The target was a DUF2384 domain-containing protein from Xanthomonadaceae, possibly a single domain of a longer chain.

Target sequence: MSDRDDWDRFVAAIATEWVDNPTTRKILQLTSDKDLAMAIWACLRSQSLEWMQRAVPVLDGARPIDMLSSESAKDKLRWVLISNPWW

Its site was mostly helical. One stretch ran from D6 to E17, with F10, A13 and I14 lying between the charges of R9 and E17. Another ran from A42 to R54, and the C-terminal residues I82 to W87 completed the surface.

The starting design was a 75-residue minibinder: SREAVRVLRELLSEFEMPRIREAFEKAIRAIEREEDEAYIAVPINQAKATFLALAANLPPGEVRRIKRKLDALVQ

Backbone model:
């Protein structure tokens, strides 16, 4: 099964946790990618926006918000969100 | 939180599927390493999301039970 199929299954499983609120609207605005926004919200909840601006050790100190510029960079975010942790 | 780790270990003992077991093991390790209480919920939510993605062959009642246990840890 491909990594993309794993991502699609993950997003499908957590899609019902998405809600419309000021935080989720901002996540969607920043990512311009609904699936990615849903995964960030499902994992980080009220910490989503802080996490996006935080230097994250598993990303070699990169900030998630700076990794939205290409599908290759976003794939690293996807991997972090579906596989693990932490910090 | 010792309660979160205890619940995750109990859940770990209920599953043989390697990917589900790995999800709970990773959450336990992350909680044991994390000192920021605000971020303890993150590994729990990730384990829940991974479990839900892998739970296609489980009875819906079991899926709901496990989801409720994990949700209680982050409330």
């Amino acid at each position: 099964m491909s990594d993309r199929d794993d991502w699609d299954r993950f997003v499908a499983a957590i899609a019902t946790e998405w809600v419309d609120n000021p935080t989720t609207r901002k996540i969607l605005q920043l990512t311009s990618d609904k699936d990615l926004a849903m995964a960030i919200w499902a994992c980080l909840r009220s910490q989503s926006l802080e996490w996006m601006q935080r230097a994250v050790p598993v990303l070699d100190g990169a900030r998630p918000i700076d990794m939205l510029s290409s599908e290759s960079a976003k794939d690293k975010l996807r991997w972090v969100l579906i596989s693990n942790p932490w910090w | 939180s010792r309660e979160a780790v205890r619940v995750l270990r109990e859940l770990l003992s209920e599953f043989e599927m390697p990917r589900i077991r790995e999800a709970f093991e990773k959450a336990i390790r992350a909680i044991e390493r994390e000192e920021d209480e605000a971020y303890i919920a993150v590994p729990i939510n990730q384990a829940k999301a991974t479990f839900l993605a892998l739970a296609a062959n489980l009875p819906p009642g079991e899926v709901r039970r496990i989801k409720r246990k994990l949700d209680a840890l982050v409330q």

All structures and binding effects described here were computed, and none was measured. Binder helix 3 supplied most of the starting contacts, from Y39 against target Q47, W51 and R54 to A49 and A53 against target F10. Binder helix 2 reached target D6 and the C-terminal residues. Every mutation below was made in the binder, on the best design so far.

The first candidate, A53Y, was predicted to bind better than the starting design. The alanine in helix 3 had touched only target F10, whereas the tyrosine packed against R9, F10 and I82. Its ring probably filled space that a methyl group left open. Binder L52 also gained contact with target I14, while several contacts earlier in the helix shifted. A53Y was carried forward.

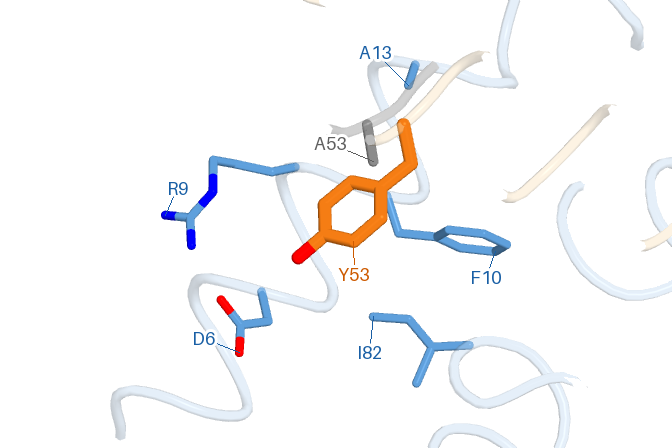
A53Y beside target R9, F10 and I82, with the old side chain in gray, the new one in orange and target residues in blue. Here and below, any dashes link polar atoms that lie close in one sampled model; the text follows the consensus of the predictions, so the two can differ.

After K48R/K67S, predicted binding was about unchanged. Both lysines, in helices 3 and 4, had formed salt bridges with target E17. R48 kept its bridge and stayed near the like charge of target R45, while S67 made no lasting contact. Binder D71 also lost its proximity to E17. One positive partner for E17 seemed enough in this combination, and neither mutation was kept.

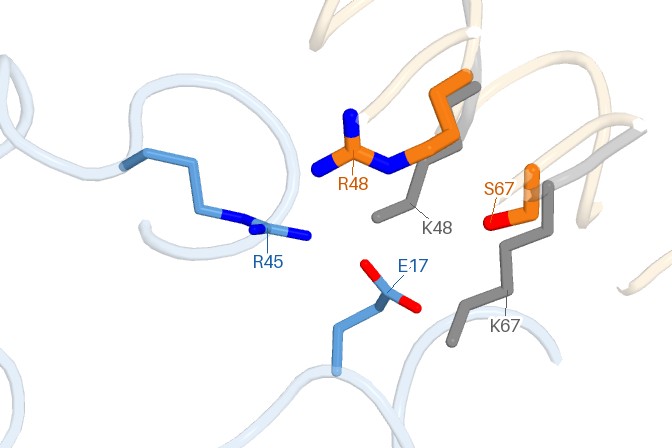
K48R/K67S with target E17 and R45.

Judged against the best design so far, V42N/Y53V conferred greatly diminished binding in the model. No reliable complex was obtained, so the new contacts could not be read. V42 in helix 3 had packed against target L44 and Q47, and Y53 against R9, F10 and I82. A polar amide at the first spot and the loss of the ring at the second could each have done harm. The pair was dropped.

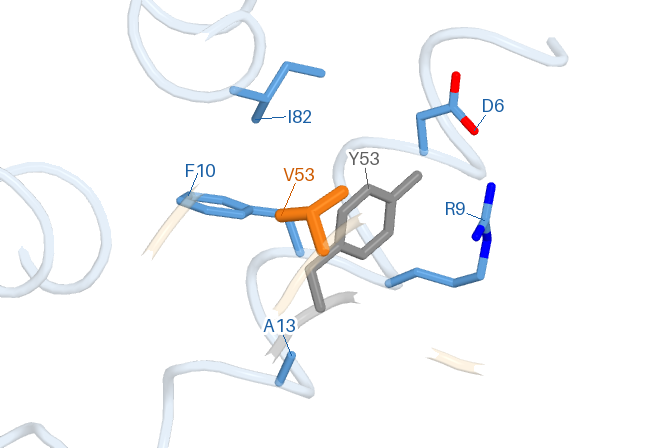
Y53V with target R9, F10 and I82.

The predicted effect of Y39W/Q46E on affinity was strongly detrimental, and the binder's placement again became uncertain. Y39 had no stable contact at this stage, but Q46, mid-way along helix 3, lay against target C43, N84 and W86. Glutamate may have put an unpaired charge in that enclosed spot, although the bulkier W39 could also have contributed. Neither was retained.

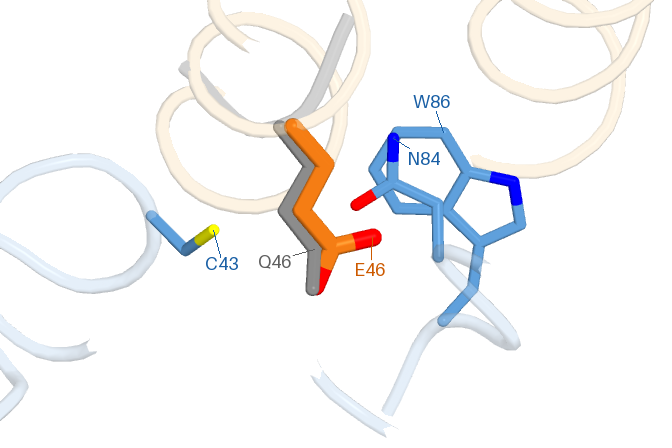
Q46E with target C43, N84 and W86.

Benchmarked against the best design so far, E34Q ranked about equally for predicted binding. Neither side chain at this binder loop position held a contact with the target, which fitted the small effect of removing the charge. E34 stayed.

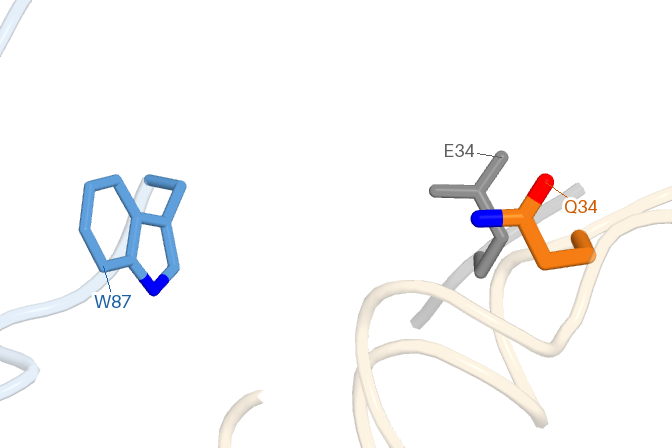
E34Q with target W87.

V42Y was expected to bind far worse than the best design so far, and it yielded no trustworthy bound arrangement. This time the mutation stood alone. The compact valine had fitted against target L44 and Q47, and a tyrosine ring was probably too large for that space. V42 was kept.

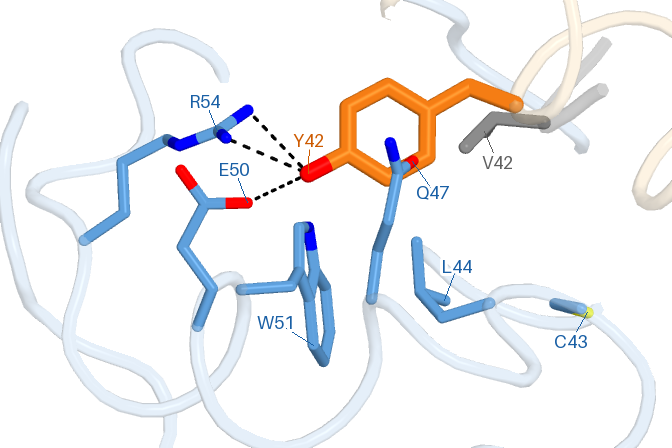
V42Y among target C43, L44, Q47 and W51.

Modelled binding after A30L stayed about the same. The alanine in helix 2 had only grazed target W86, and leucine packed against it, but the hydrogen bond from binder K26 to the backbone of target S83 disappeared. The added hydrophobic contact brought no net benefit and was not adopted.

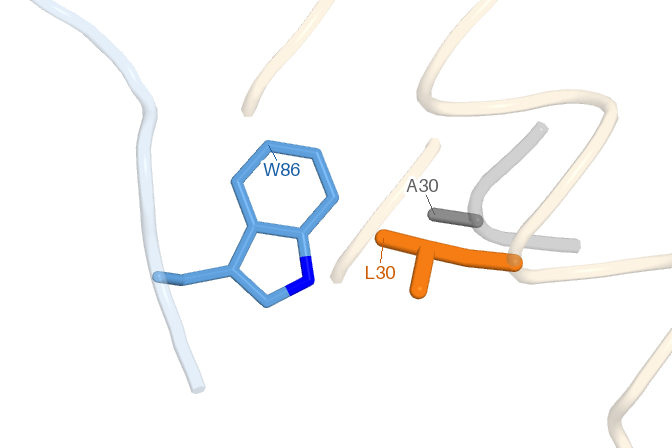
A30L beside target W86.

Relative to the best design so far, A27M/A49Y was predicted to weaken binding severely. The model could not settle on a complex. A27 in helix 2 had no regular target contact, whereas A49 in helix 3 sat directly against target F10. Crowding by tyrosine was the likelier cause, though methionine might have disturbed the binder's own packing. Both alanines remained.

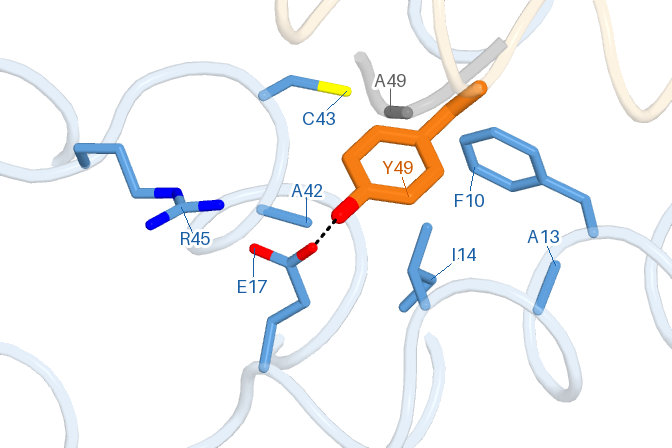
A49Y with target F10, A13, I14 and E17.

The computed effect of A47G was heavily detrimental, with no dependable placement of the binder. A47 had made only marginal contact with target N84, too little to explain the loss. Glycine tends to destabilize helices, so it may have loosened helix 3, which carried most of the interface. It was discarded.

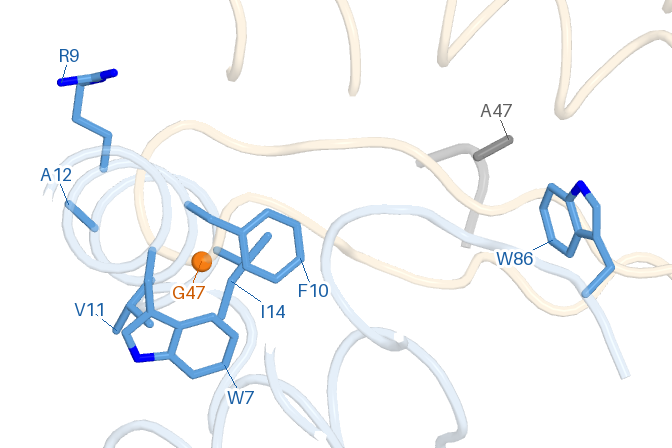
A47G with target F10, I14 and W86 among the residues drawn.

M17D/E25R ranked higher for predicted binding than the best design so far. Position 17 lay in a binder loop and position 25 in helix 2, and neither held a target contact before or after. The contacts therefore did not explain the gain, and it could not be assigned to either mutation. Both were carried forward with A53Y.

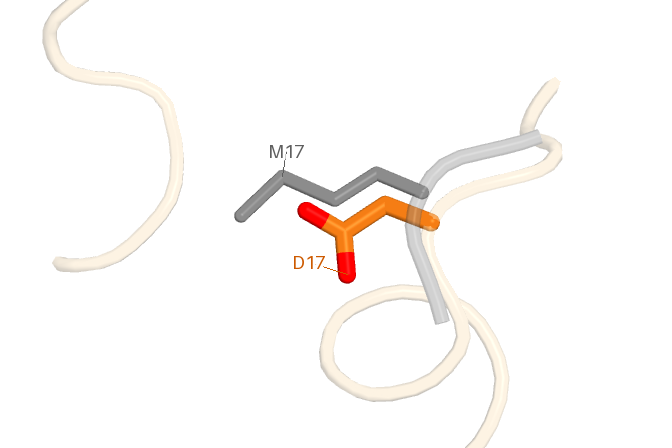
M17D, with no target residue close enough to be drawn.

K48H/K67R was likely to bind far worse than the best design so far. R67 preserved the salt bridge with target E17, but H48 merely packed against that glutamate. Elsewhere, binder V74 met target R45 and the K26 hydrogen bond to target S83 was lost. Histidine is shorter than lysine and mostly neutral. Since K48R/K67S had been tolerated, the missing charge at 48 was the more plausible cause, though it was not isolated. Both lysines stayed.

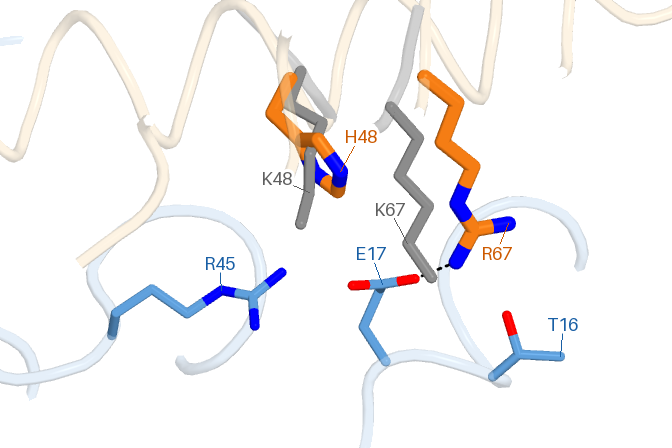
K48H/K67R with target T16, E17 and R45.

Binding after A56E was predicted to be essentially unchanged. The alanine, in the loop after helix 3, had made no persistent contact. Glutamate formed a salt bridge with target R9, and binder Q46 picked up target W87. An exposed ion pair often gains little over contact with water, which may have applied here. This candidate was not kept.

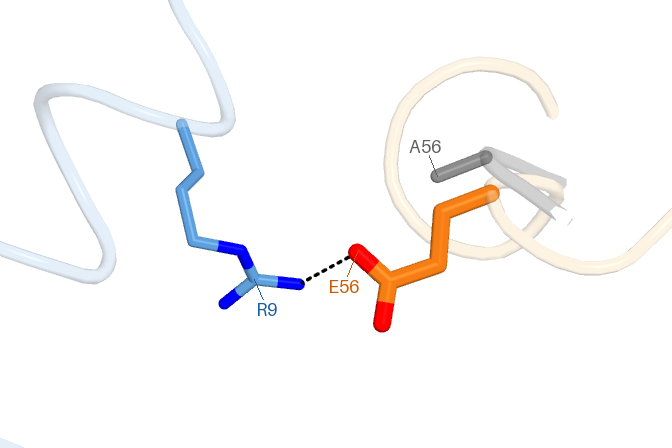
A56E beside target R9.

Judged against the best design so far, P43H/A56E conferred improved binding in the prediction. E56 again paired with target R9. P43 in helix 3 had held no target contact, whereas histidine packed against target W87. Binder Y39 regained its packing with target Q47 and its hydrogen bond to R54, while K26 lost its bond to S83. As A56E alone had been neutral, the gain pointed to H43, by itself or together with E56. Replacing proline may also have steadied the helix. Both mutations were carried forward.

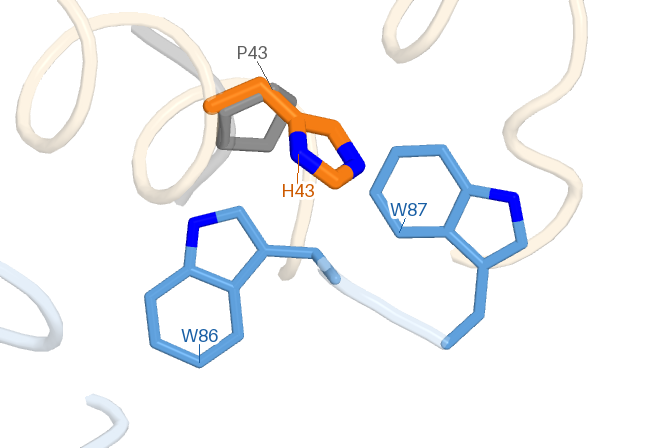
P43H with target W86 and W87.

The expected effect of Y39N on affinity was detrimental. By now the tyrosine, early in helix 3, packed against target Q47, W51 and R54 and hydrogen-bonded to E50 and R54. Asparagine only brushed Q47. It apparently lacked the reach and ring surface to span this patch, so Y39 was retained.

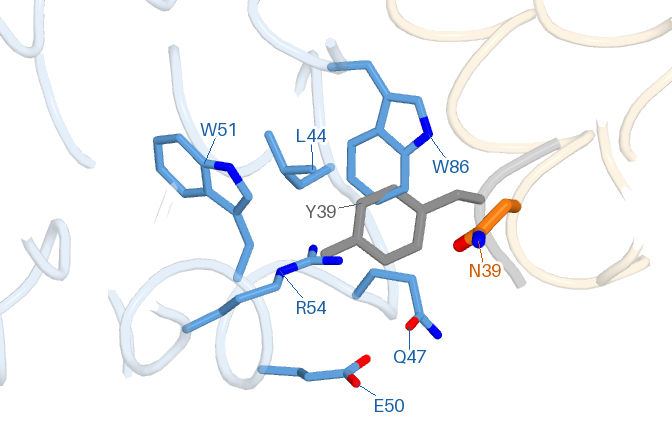
Y39N with target Q47, E50, W51 and R54.

K26E/L52Y ranked far lower for predicted binding, and no convincing complex emerged. K26 in helix 2 had been only lightly in touch with target S83 and N84, while L52 in helix 3 packed against A13, I14 and E17. Tyrosine may have overfilled the leucine's place, but the charge reversal at 26 could not be excluded. Neither was adopted.

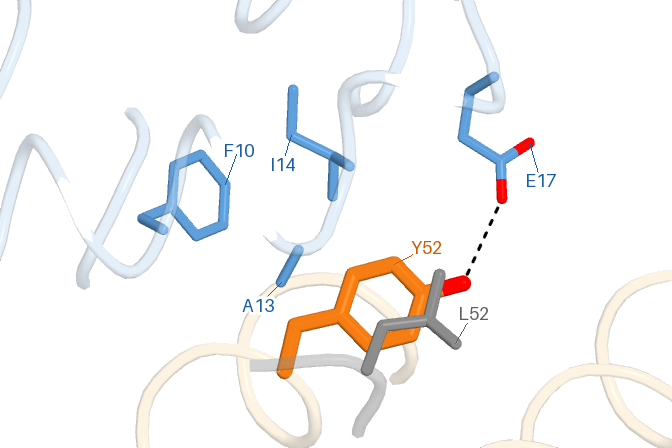
L52Y with target F10, A13, I14 and E17.

D36S was expected to bind about as well as the best design so far. Neither residue at this loop position engaged the target. Binder Y39 lost its packing with target Q47 and its hydrogen bond to R54 at no evident cost, suggesting that those two contacts were not essential. D36 stayed.

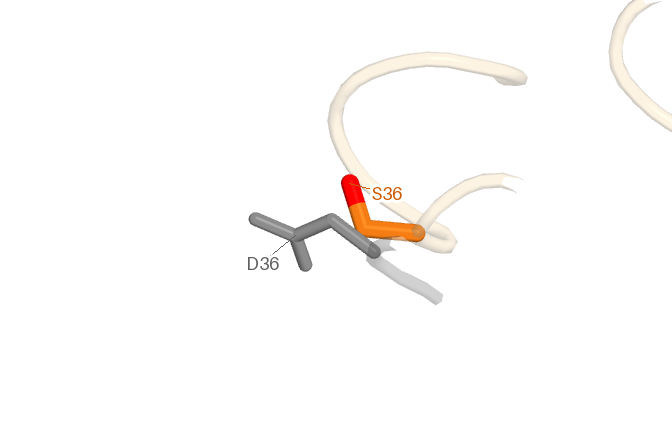
D36S, with no target residue close enough to be drawn.

Modelled binding after R33H/V42R was sharply reduced. Position 33 in helix 2 had no lasting contact with either side chain. R42 still packed against target L44 and reached W87, but it gave up Q47 and brought a positive charge near target R54. The backbone of binder A38 gained a hydrogen bond to Q47, and Y39 lost the same two contacts as with D36S. Bulk and repulsion at 42 were the likelier causes, in keeping with V42Y, though R33H was not tested separately. The pair was dropped.

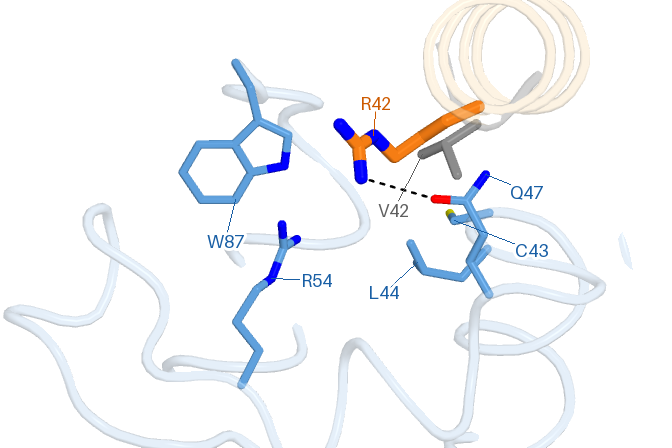
V42R with target L44, Q47, R54 and W87.

The best design overall was M17D/E25R/P43H/A53Y/A56E, which had a confidently modelled interface and was predicted to bind far better than the start.

Final sequence: SREAVRVLRELLSEFEDPRIREAFRKAIRAIEREEDEAYIAVHINQAKATFLYLAENLPPGEVRRIKRKLDALVQ

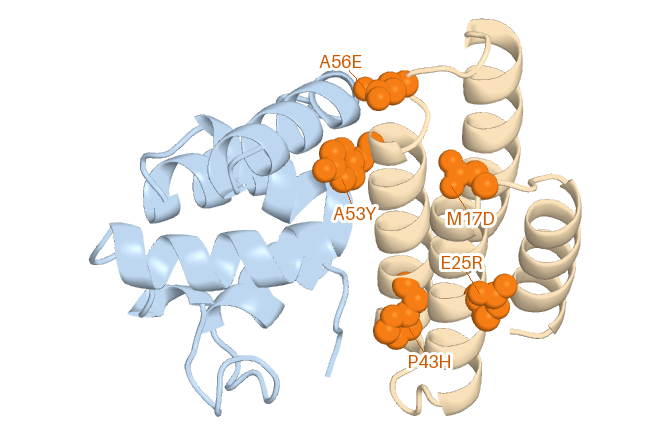
The final complex, with the target in pale blue, the binder in pale orange and the side chains that differ from the start as orange spheres.

For this target, the predictions favored an intact helix 3 with large and small side chains in specific places. Rings suited binder position 53 against target R9, F10 and I82, position 39 against Q47, W51 and R54, and probably position 43 against W87. Position 42 did best as a compact valine against target L44 and Q47. Less certainly, because they were changed only in pairs, the predictions favored neutral glutamine at 46, alanine at 49 against target F10, leucine at 52 against A13 and I14, and lysine or arginine at 48 facing E17.

The predictions argued against glycine at 47 and bulk at 42, and more tentatively against tyrosine at 49 or 52, a negative charge at 46 and histidine at 48. Extra contacts at the edges, such as L30 with target W86 or E56 with target R9, gave no predicted gain on their own, and the benefit of M17D/E25R remained unexplained.